The target is a low-complexity protein from Cyanophyceae, the cyanobacteria. Its binding site is made mostly of loops, where small and hydrophobic residues lie among acidic side chains and arginines.

Target sequence: MDAEELYRRYAALERDFSGVDLSGADLLIAEVEEYDPTQNVLSGINLSGANLTQSMLSLVNLTGANLSGANLTQADLGGCDLSNANLRGANLEMTDFTAVNLMNADLRETRMLLTRFDRADLTRANLSSALFQGVSGDDGTLFCNTIMPDGAIINDISIWVDSR

The starting design is a helical minibinder of 67 residues: SDVETLKRLYRETMRAIEDEDEEAADRLIREMREILKEGTFKYPYPLAYLLTLLERFMEEKKREREQ

Predicted structure:
Amino acid sequence: MDAEELYRRYAALERDFSGVDLSGADLLIAEVEEYDPTQNVLSGINLSGANLTQSMLSLVNLTGANLSGANLTQADLGGCDLSNANLRGANLEMTDFTAVNLMNADLRETRMLLTRFDRADLTRANLSSALFQGVSGDDGTLFCNTIMPDGAIINDISIWVDSR
Amino acid sequence: SDVETLKRLYRETMRAIEDEDEEAADRLIREMREILKEGTFKYPYPLAYLLTLLERFMEEKKREREQ
């Protein structure tokens, strides 16, 4: 399935795309400097178990999307809205979440190997039981009421430790 | 608005990069960073993403020059 078909079917009110192969798909249809929040809307979409490896999802509205068990290896989600999204059990190895809205996202049991969270908003996100290895962030990464992989809740991070 | 200012600065930075004016690009990136840090934004995520891409590009250019 390609991006144009996905958006067309979504506009026709289809929501169940579980297990689809969108590997390498480019879902960004707007110019970055002409960003319009009414474009690239896939809120509430079911992409559970989907193959999204090496896909371009930057600036897409995925609010409340179901991405549980999806393979997002090497995907670019920079600037996405993933608030309230279900990512439980997803493969996030080498995934770029730069400046992503992950407020209230379910990230339990995810594989986060070399995942980037620079300037991401993880407010109230649940990372319980995530494999959290080689993950990077910066002083713009928000941890507020965030459940960490070991179950601890943090409200601030005074020092983000680069895991190089 | 702060959003329109950041969009303008992004375009100016891209032109500075095309003109190989690294000093102008660095200055514009610092200005964008300050506005994003100090500004009140309802939805900052796209603009923060744009800024991060520019920063990474300039860091890569500096590394290449030092080889």

All structures here are predicted, and every outcome is computed from them rather than measured. Each step swaps residues in the reference, meaning the best binder so far, and is compared with it. Residues belong to the binder unless marked as the target's.

Problem: Lys7 grazes target Glu33 and Tyr35, Leu50 rests on target Val32, and Thr52 meets target Thr98 and hydrogen-bonds to target Arg119. In your opinion, do Lys7 to Ile, Leu50 to Tyr and Thr52 to Gln push predicted affinity up or down?

Solution: Down, by a lot. No reliable binding arrangement emerges. The larger side chains at 50 and 52 may crowd the interface, though no single swap can be blamed.

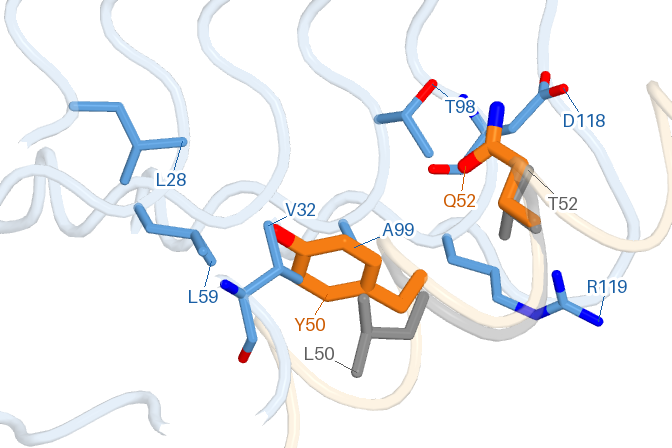
Leu50 to Tyr and Thr52 to Gln, overlaid on the earlier pose near target Val32, Thr98 and Arg119, with old side chains gray, new ones orange and target residues blue. Throughout, dashed lines are the polar contacts of just the one model drawn; the discussion ignores those that don't recur across predictions.

Problem: Ala48 brushes target Ala99 and Arg119, and Leu51 leans on that arginine. Arg56 forms salt bridges with target Asp96 and Asp118. Would Ala48 to Met, Leu51 to Met and Arg56 to Ser be expected to raise or lower binding?

Solution: Lower it, most likely. The binder's placement becomes uncertain. Serine cannot replace arginine's salt bridges, which plausibly contributes.

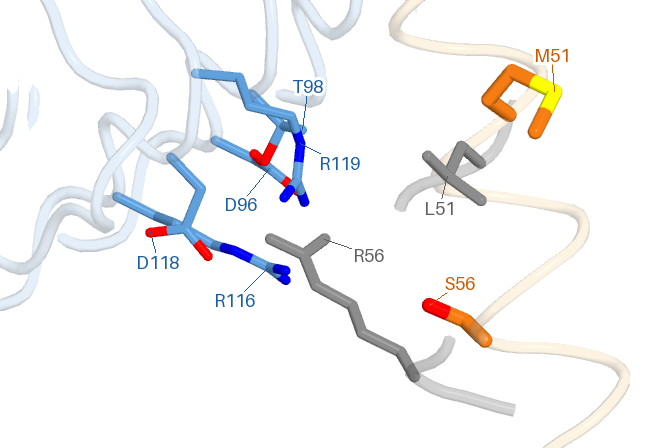
Arg56 to Ser and Leu51 to Met, near target Asp96, Asp118 and Arg119.

Problem: Tyr49, on the third helix, lies against target Ser58, Leu59, Gly78, Gly79 and Thr98 and hydrogen-bonds to target Asp76. Arg56 pairs with nearby target aspartates. Do Tyr49 to Met and Arg56 to Met leave predicted binding unchanged?

Solution: No, it falls steeply, and the complex cannot be modelled with confidence. Methionine offers no flat ring, hydroxyl or charge, so both positions probably lose their hold.

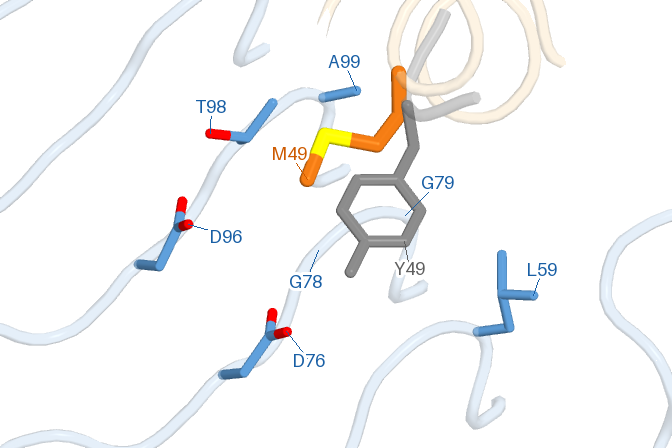
Tyr49 to Met, overlaid on the earlier pose beside target Leu59, Asp76, Gly78 and Gly79.

Problem: Pro46, near the start of the third helix, touches target Tyr35 and Leu59. Which way would you say Pro46 to Glu moves predicted affinity?

Solution: Up, and this becomes the reference. Glu46 keeps both contacts, while Val3, Leu6 and Lys7 settle against target Pro37, Tyr35 and Glu34, respectively. Tyr43 leaves target Asp81, and Tyr45 leaves target Ala99. Glutamate suits the start of a helix, and replacing rigid proline may let the binder bring its first helix closer to the target.

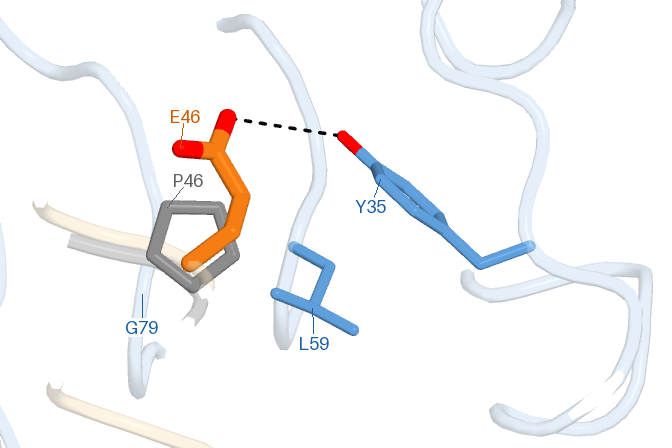
Pro46 to Glu, with target Tyr35, Leu59 and Gly79.

Problem: Leu6 and Glu46 both contact target Tyr35, and Glu55 forms a salt bridge with target Arg119. Relative to the reference, should Leu6 to Ile, Glu46 to Asp and Glu55 to Trp raise or lower modelled binding?

Solution: Lower it, most likely. Asp46 hydrogen-bonds to target Tyr35, but Ile6 and Trp55 make no lasting contact, and Leu50 leaves target Val32. The lost packing and salt bridge probably outweigh the new bond.

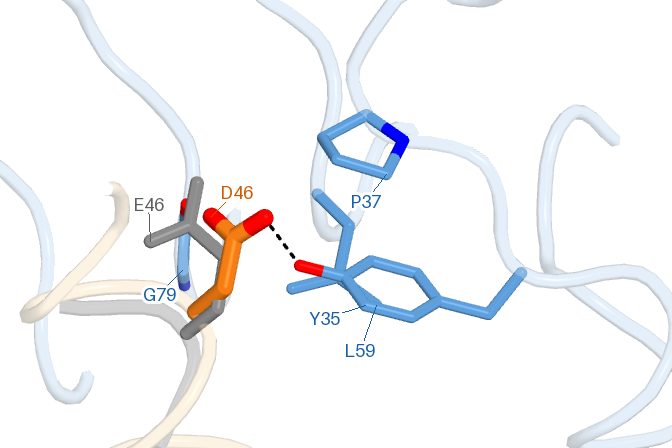
Glu46 to Asp, with target Tyr35, Pro37 and Leu59.

Problem: Tyr45 sits against target Asn101 and hydrogen-bonds to target Asp121, while Glu46 touches target Tyr35 and Leu59. Is computed binding the same after Tyr45 to Leu and Glu46 to Gln?

Solution: No, it drops sharply, with no trustworthy placement. Leucine cannot make tyrosine's hydrogen bond, though removing the charge at 46 may also matter.

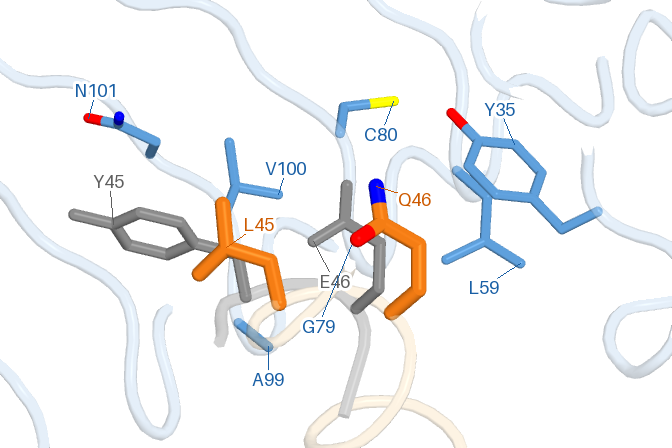
Tyr45 to Leu and Glu46 to Gln, near target Tyr35, Leu59 and Asn101.

Problem: Tyr43, in a loop, touches target Pro37, and Tyr49 covers target Gly78 and Gly79. Do you expect Tyr43 to Ile and Tyr49 to Thr to push affinity up or down?

Solution: Far down, in the prediction. The bound arrangement is unresolved, but short, branched threonine seems unable to cover the glycines or reach target Asp76.

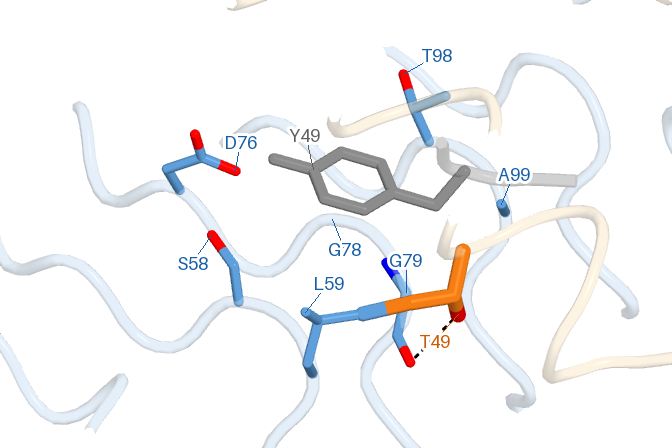
Tyr49 to Thr, with target Asp76, Gly78 and Gly79.

Problem: Tyr43 meets target Pro37, while Tyr45 and Tyr49 hydrogen-bond to target Asp121 and Asp76, respectively. Would Tyr43 to Phe, Tyr45 to Asp and Tyr49 to Gln be expected to strengthen or weaken binding?

Solution: Weaken it greatly, most likely. No dependable complex emerges. The rings at 45 and 49 are gone, and Asp45 may also repel target Asp121.

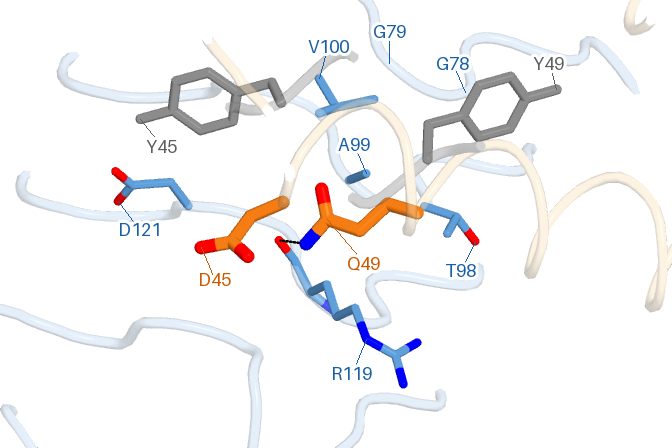
Tyr49 to Gln and Tyr45 to Asp, near target Gly78, Thr98 and Asp121.

Problem: Arg11 skims target Glu33, Tyr45 bonds to target Asp121, and Arg56 pairs with target Asp96 and Asp118. Do Arg11 to Asn, Tyr45 to Val and Arg56 to Leu leave predicted binding unchanged?

Solution: No, it is much weaker, and the binder's position is in doubt. Valine and leucine are probably poor partners for these aspartates, since neither side chain donates hydrogen bonds.

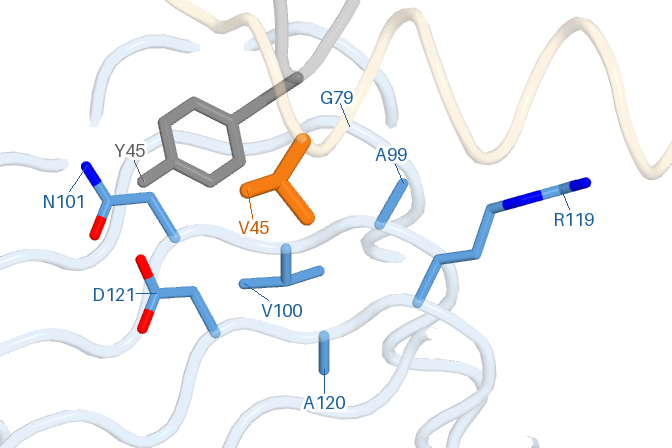
Tyr45 to Val, overlaid on the earlier pose near target Val100, Asn101 and Asp121.

Problem: Lys7, on the first helix, lies against target Glu33 and Glu34, while Glu4 and Asp26 have no stable target contact. What is your guess for Glu4 to Asn, Lys7 to Arg and Asp26 to Asn: predicted affinity up or down?

Solution: Up, and all three swaps enter the reference. Arg7 keeps the packing and adds hydrogen bonds to the backbone of target Glu34 and Tyr35. Its broad guanidinium group is a plausible cause. Neither asparagine holds a contact, but shedding negative charge may also help against this acidic target.

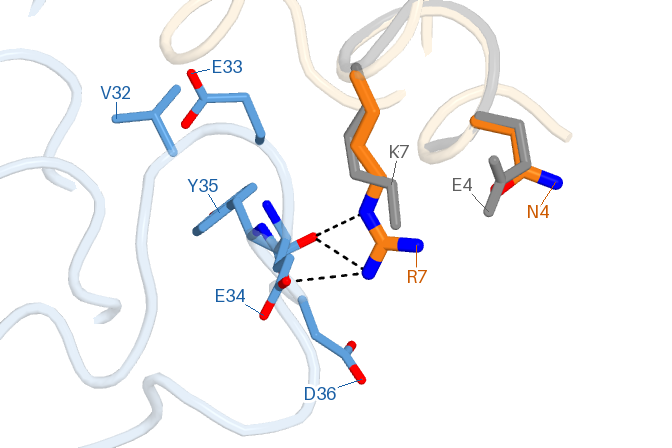
Lys7 to Arg and Glu4 to Asn, with target Glu33, Glu34 and Tyr35.

Problem: Met14, on the first helix, makes no consistent target contact. Should Met14 to His raise or lower modelled binding?

Solution: Neither; it likely stays about the same. His14 also finds no partner, which may explain the tolerance. The reference keeps methionine.

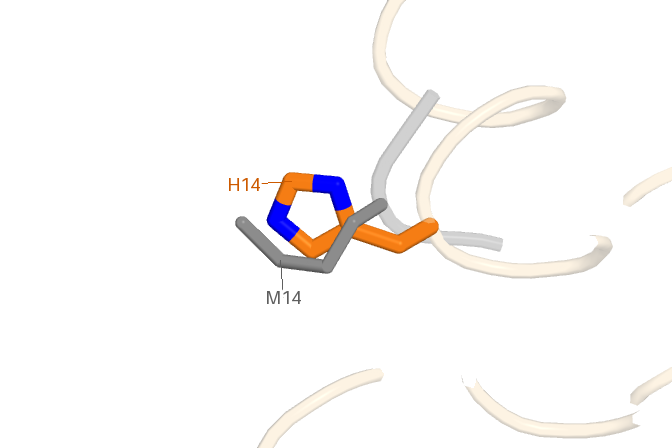
Met14 to His, with no target residue near enough to draw.

Problem: Arg15 on the first helix and Glu34 and Lys37 on the second all lack lasting target contacts. Do Arg15 to Asn, Glu34 to Ser and Lys37 to Glu leave predicted binding unchanged?

Solution: Yes, essentially. The replacements also stay clear of the target, so their chemistry seems to matter little. They are not carried forward.

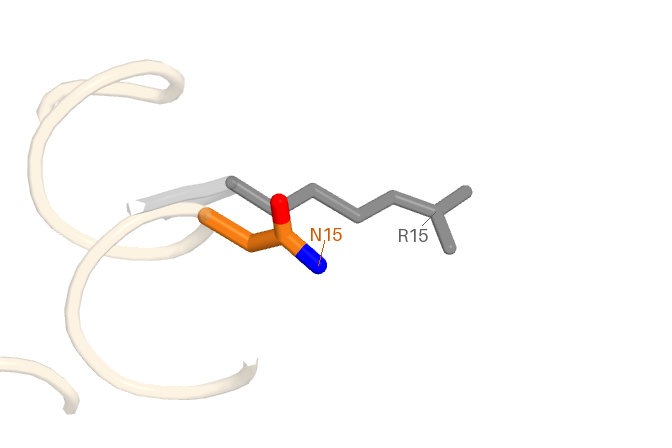
Arg15 to Asn, with no target residue within drawing range.

Problem: Arg7 bonds to the backbone of target Glu34 and Tyr35, and Tyr49 spans the target's glycine patch to reach its Asp76. Would you expect Arg7 to Phe and Tyr49 to Ile to send affinity up or down?

Solution: Down, with a large predicted loss and no convincing placement. Neither new side chain can hydrogen-bond, suggesting that hydrophobic bulk alone is insufficient.

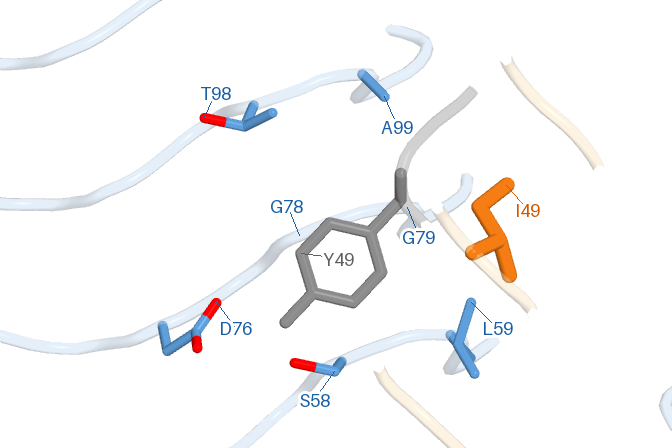
Tyr49 to Ile, with target Leu59, Asp76, Gly78 and Gly79.

Problem: Leu6 touches target Tyr35, Glu46 touches target Tyr35 and Leu59, and Glu55 pairs with target Arg119. Would Leu6 to Met, Glu46 to Lys and Glu55 to Leu raise or lower computed binding?

Solution: Lower it greatly, most likely. Met6 keeps its contact, and Lys46 adds hydrogen bonds to the backbone of target Leu59 and Gly79, but Leu55 loses the salt bridge. That loss, or the charge reversal at 46, may outweigh the gains.

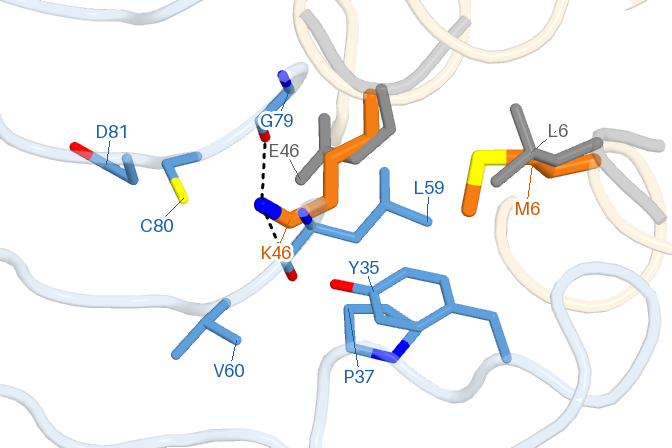
Glu46 to Lys and Leu6 to Met, near target Tyr35, Leu59 and Gly79.

Problem: Glu46 rests on target Tyr35 and Leu59, Thr52 bonds to target Arg119, and Arg56 lies near the like-charged target Arg116. Does predicted binding hold steady through Glu46 to Asp, Thr52 to Ser and Arg56 to Asp?

Solution: No, it falls a long way. Asp46 hydrogen-bonds to target Tyr35, but Ser52 hardly reaches the target, Asp56 disengages, and Arg7 loses its backbone bonds. Shorter side chains probably loosen the fit, and target aspartates may repel Asp56.

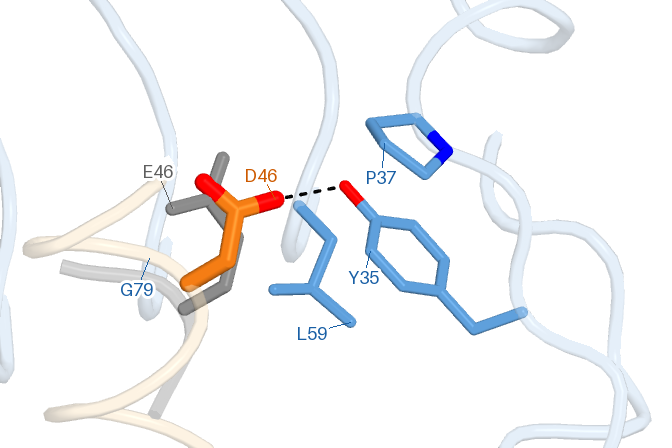
Glu46 to Asp, beside target Tyr35, Leu59 and Gly79.

Problem: Glu46 contacts target Tyr35 and Leu59, and Thr52 contacts target Thr98 and Arg119. In your view, do Glu46 to Ser and Thr52 to Ser move predicted affinity up or down?

Solution: Sharply down. Both serines only graze the target, and Arg7 again loses its backbone bonds. Serine keeps threonine's hydroxyl but lacks its methyl group and glutamate's reach, so lost packing is a likely cause.

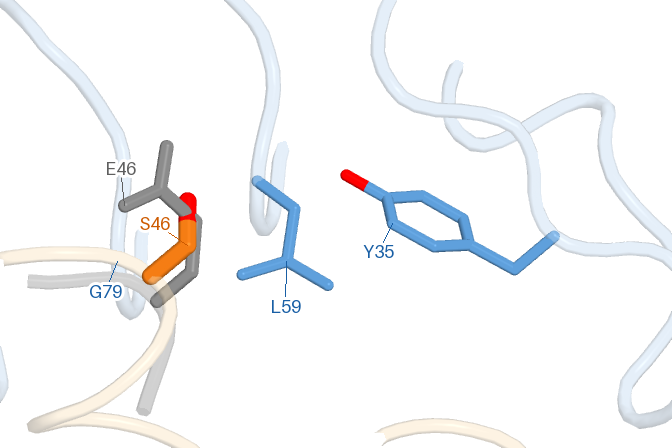
Glu46 to Ser, with target Tyr35, Leu59 and Gly79.

Problem: Neither Met32, on the second helix, nor Thr40, in a loop, stays in touch with the target. Should Met32 to Ser and Thr40 to Ala raise or lower modelled binding?

Solution: Raise it, most likely, and both swaps join the reference. Neither new residue engages the target. Elsewhere, Leu6 gains target Pro37 and Arg7 trades target Glu34 for target Asp36 and Pro37, while Tyr10 leaves target Glu33. The helices may shift subtly, but the contacts do not clearly explain the gain.

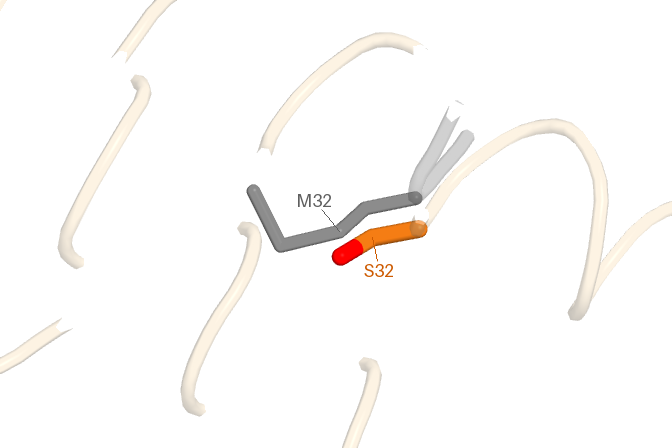
Met32 to Ser, with no target residue close enough to show.

Problem: Leu6 nestles against target Tyr35 and Pro37. Does Leu6 to Ile leave predicted binding unchanged?

Solution: No, it drops steeply. Ile6 keeps target Tyr35 but loses target Pro37, and Arg7 slips off target Asp36 and Pro37. Glu46 gains a hydrogen bond to target Tyr35, apparently without compensating. Isoleucine branches closer to the backbone, which probably changes how the first helix sits.

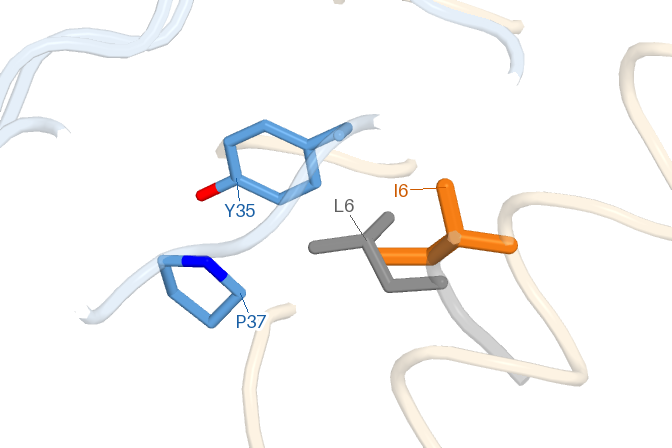
Leu6 to Ile, with target Tyr35 and Pro37.

The best design overall carries Glu4 to Asn, Lys7 to Arg, Asp26 to Asn, Met32 to Ser, Thr40 to Ala and Pro46 to Glu. It is predicted to bind far better than the starting design, with a confidently modelled interface.

Final sequence: SDVNTLRRLYRETMRAIEDEDEEAANRLIRESREILKEGAFKYPYELAYLLTLLERFMEEKKREREQ

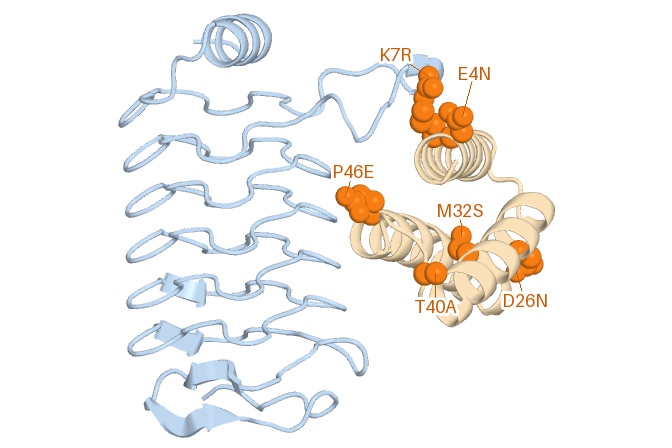
The final complex, with the target pale blue, the binder pale orange and side chains that differ from the start as orange spheres.

The predictions favor a binder anchored by its third helix. Tyr49 lays a ring over target Gly78 and Gly79, and Tyr45 hydrogen-bonds to target Asp121. Leu51, Thr52 and Glu55 meet target Arg119 with packing, a hydrogen bond and an opposite charge, while Arg56 pairs with target Asp118. Every variant replacing one of these fares worse, although each carries other swaps too. At 46, beside target Leu59, glutamate improves on proline by itself.

On the first helix, the predictions favor leucine at 6, against target Tyr35 and Pro37, and probably arginine at 7, reaching the target backbone. In the final model, Tyr10 and Met14 also cover target Val32, and Arg11 and Arg15 pair with target Glu33. The changes to avoid, by these predictions, are isoleucine at 6, losing the rings at 45 and 49, shrinking 46 and 52 together, and removing the complementary charges at 55 and 56.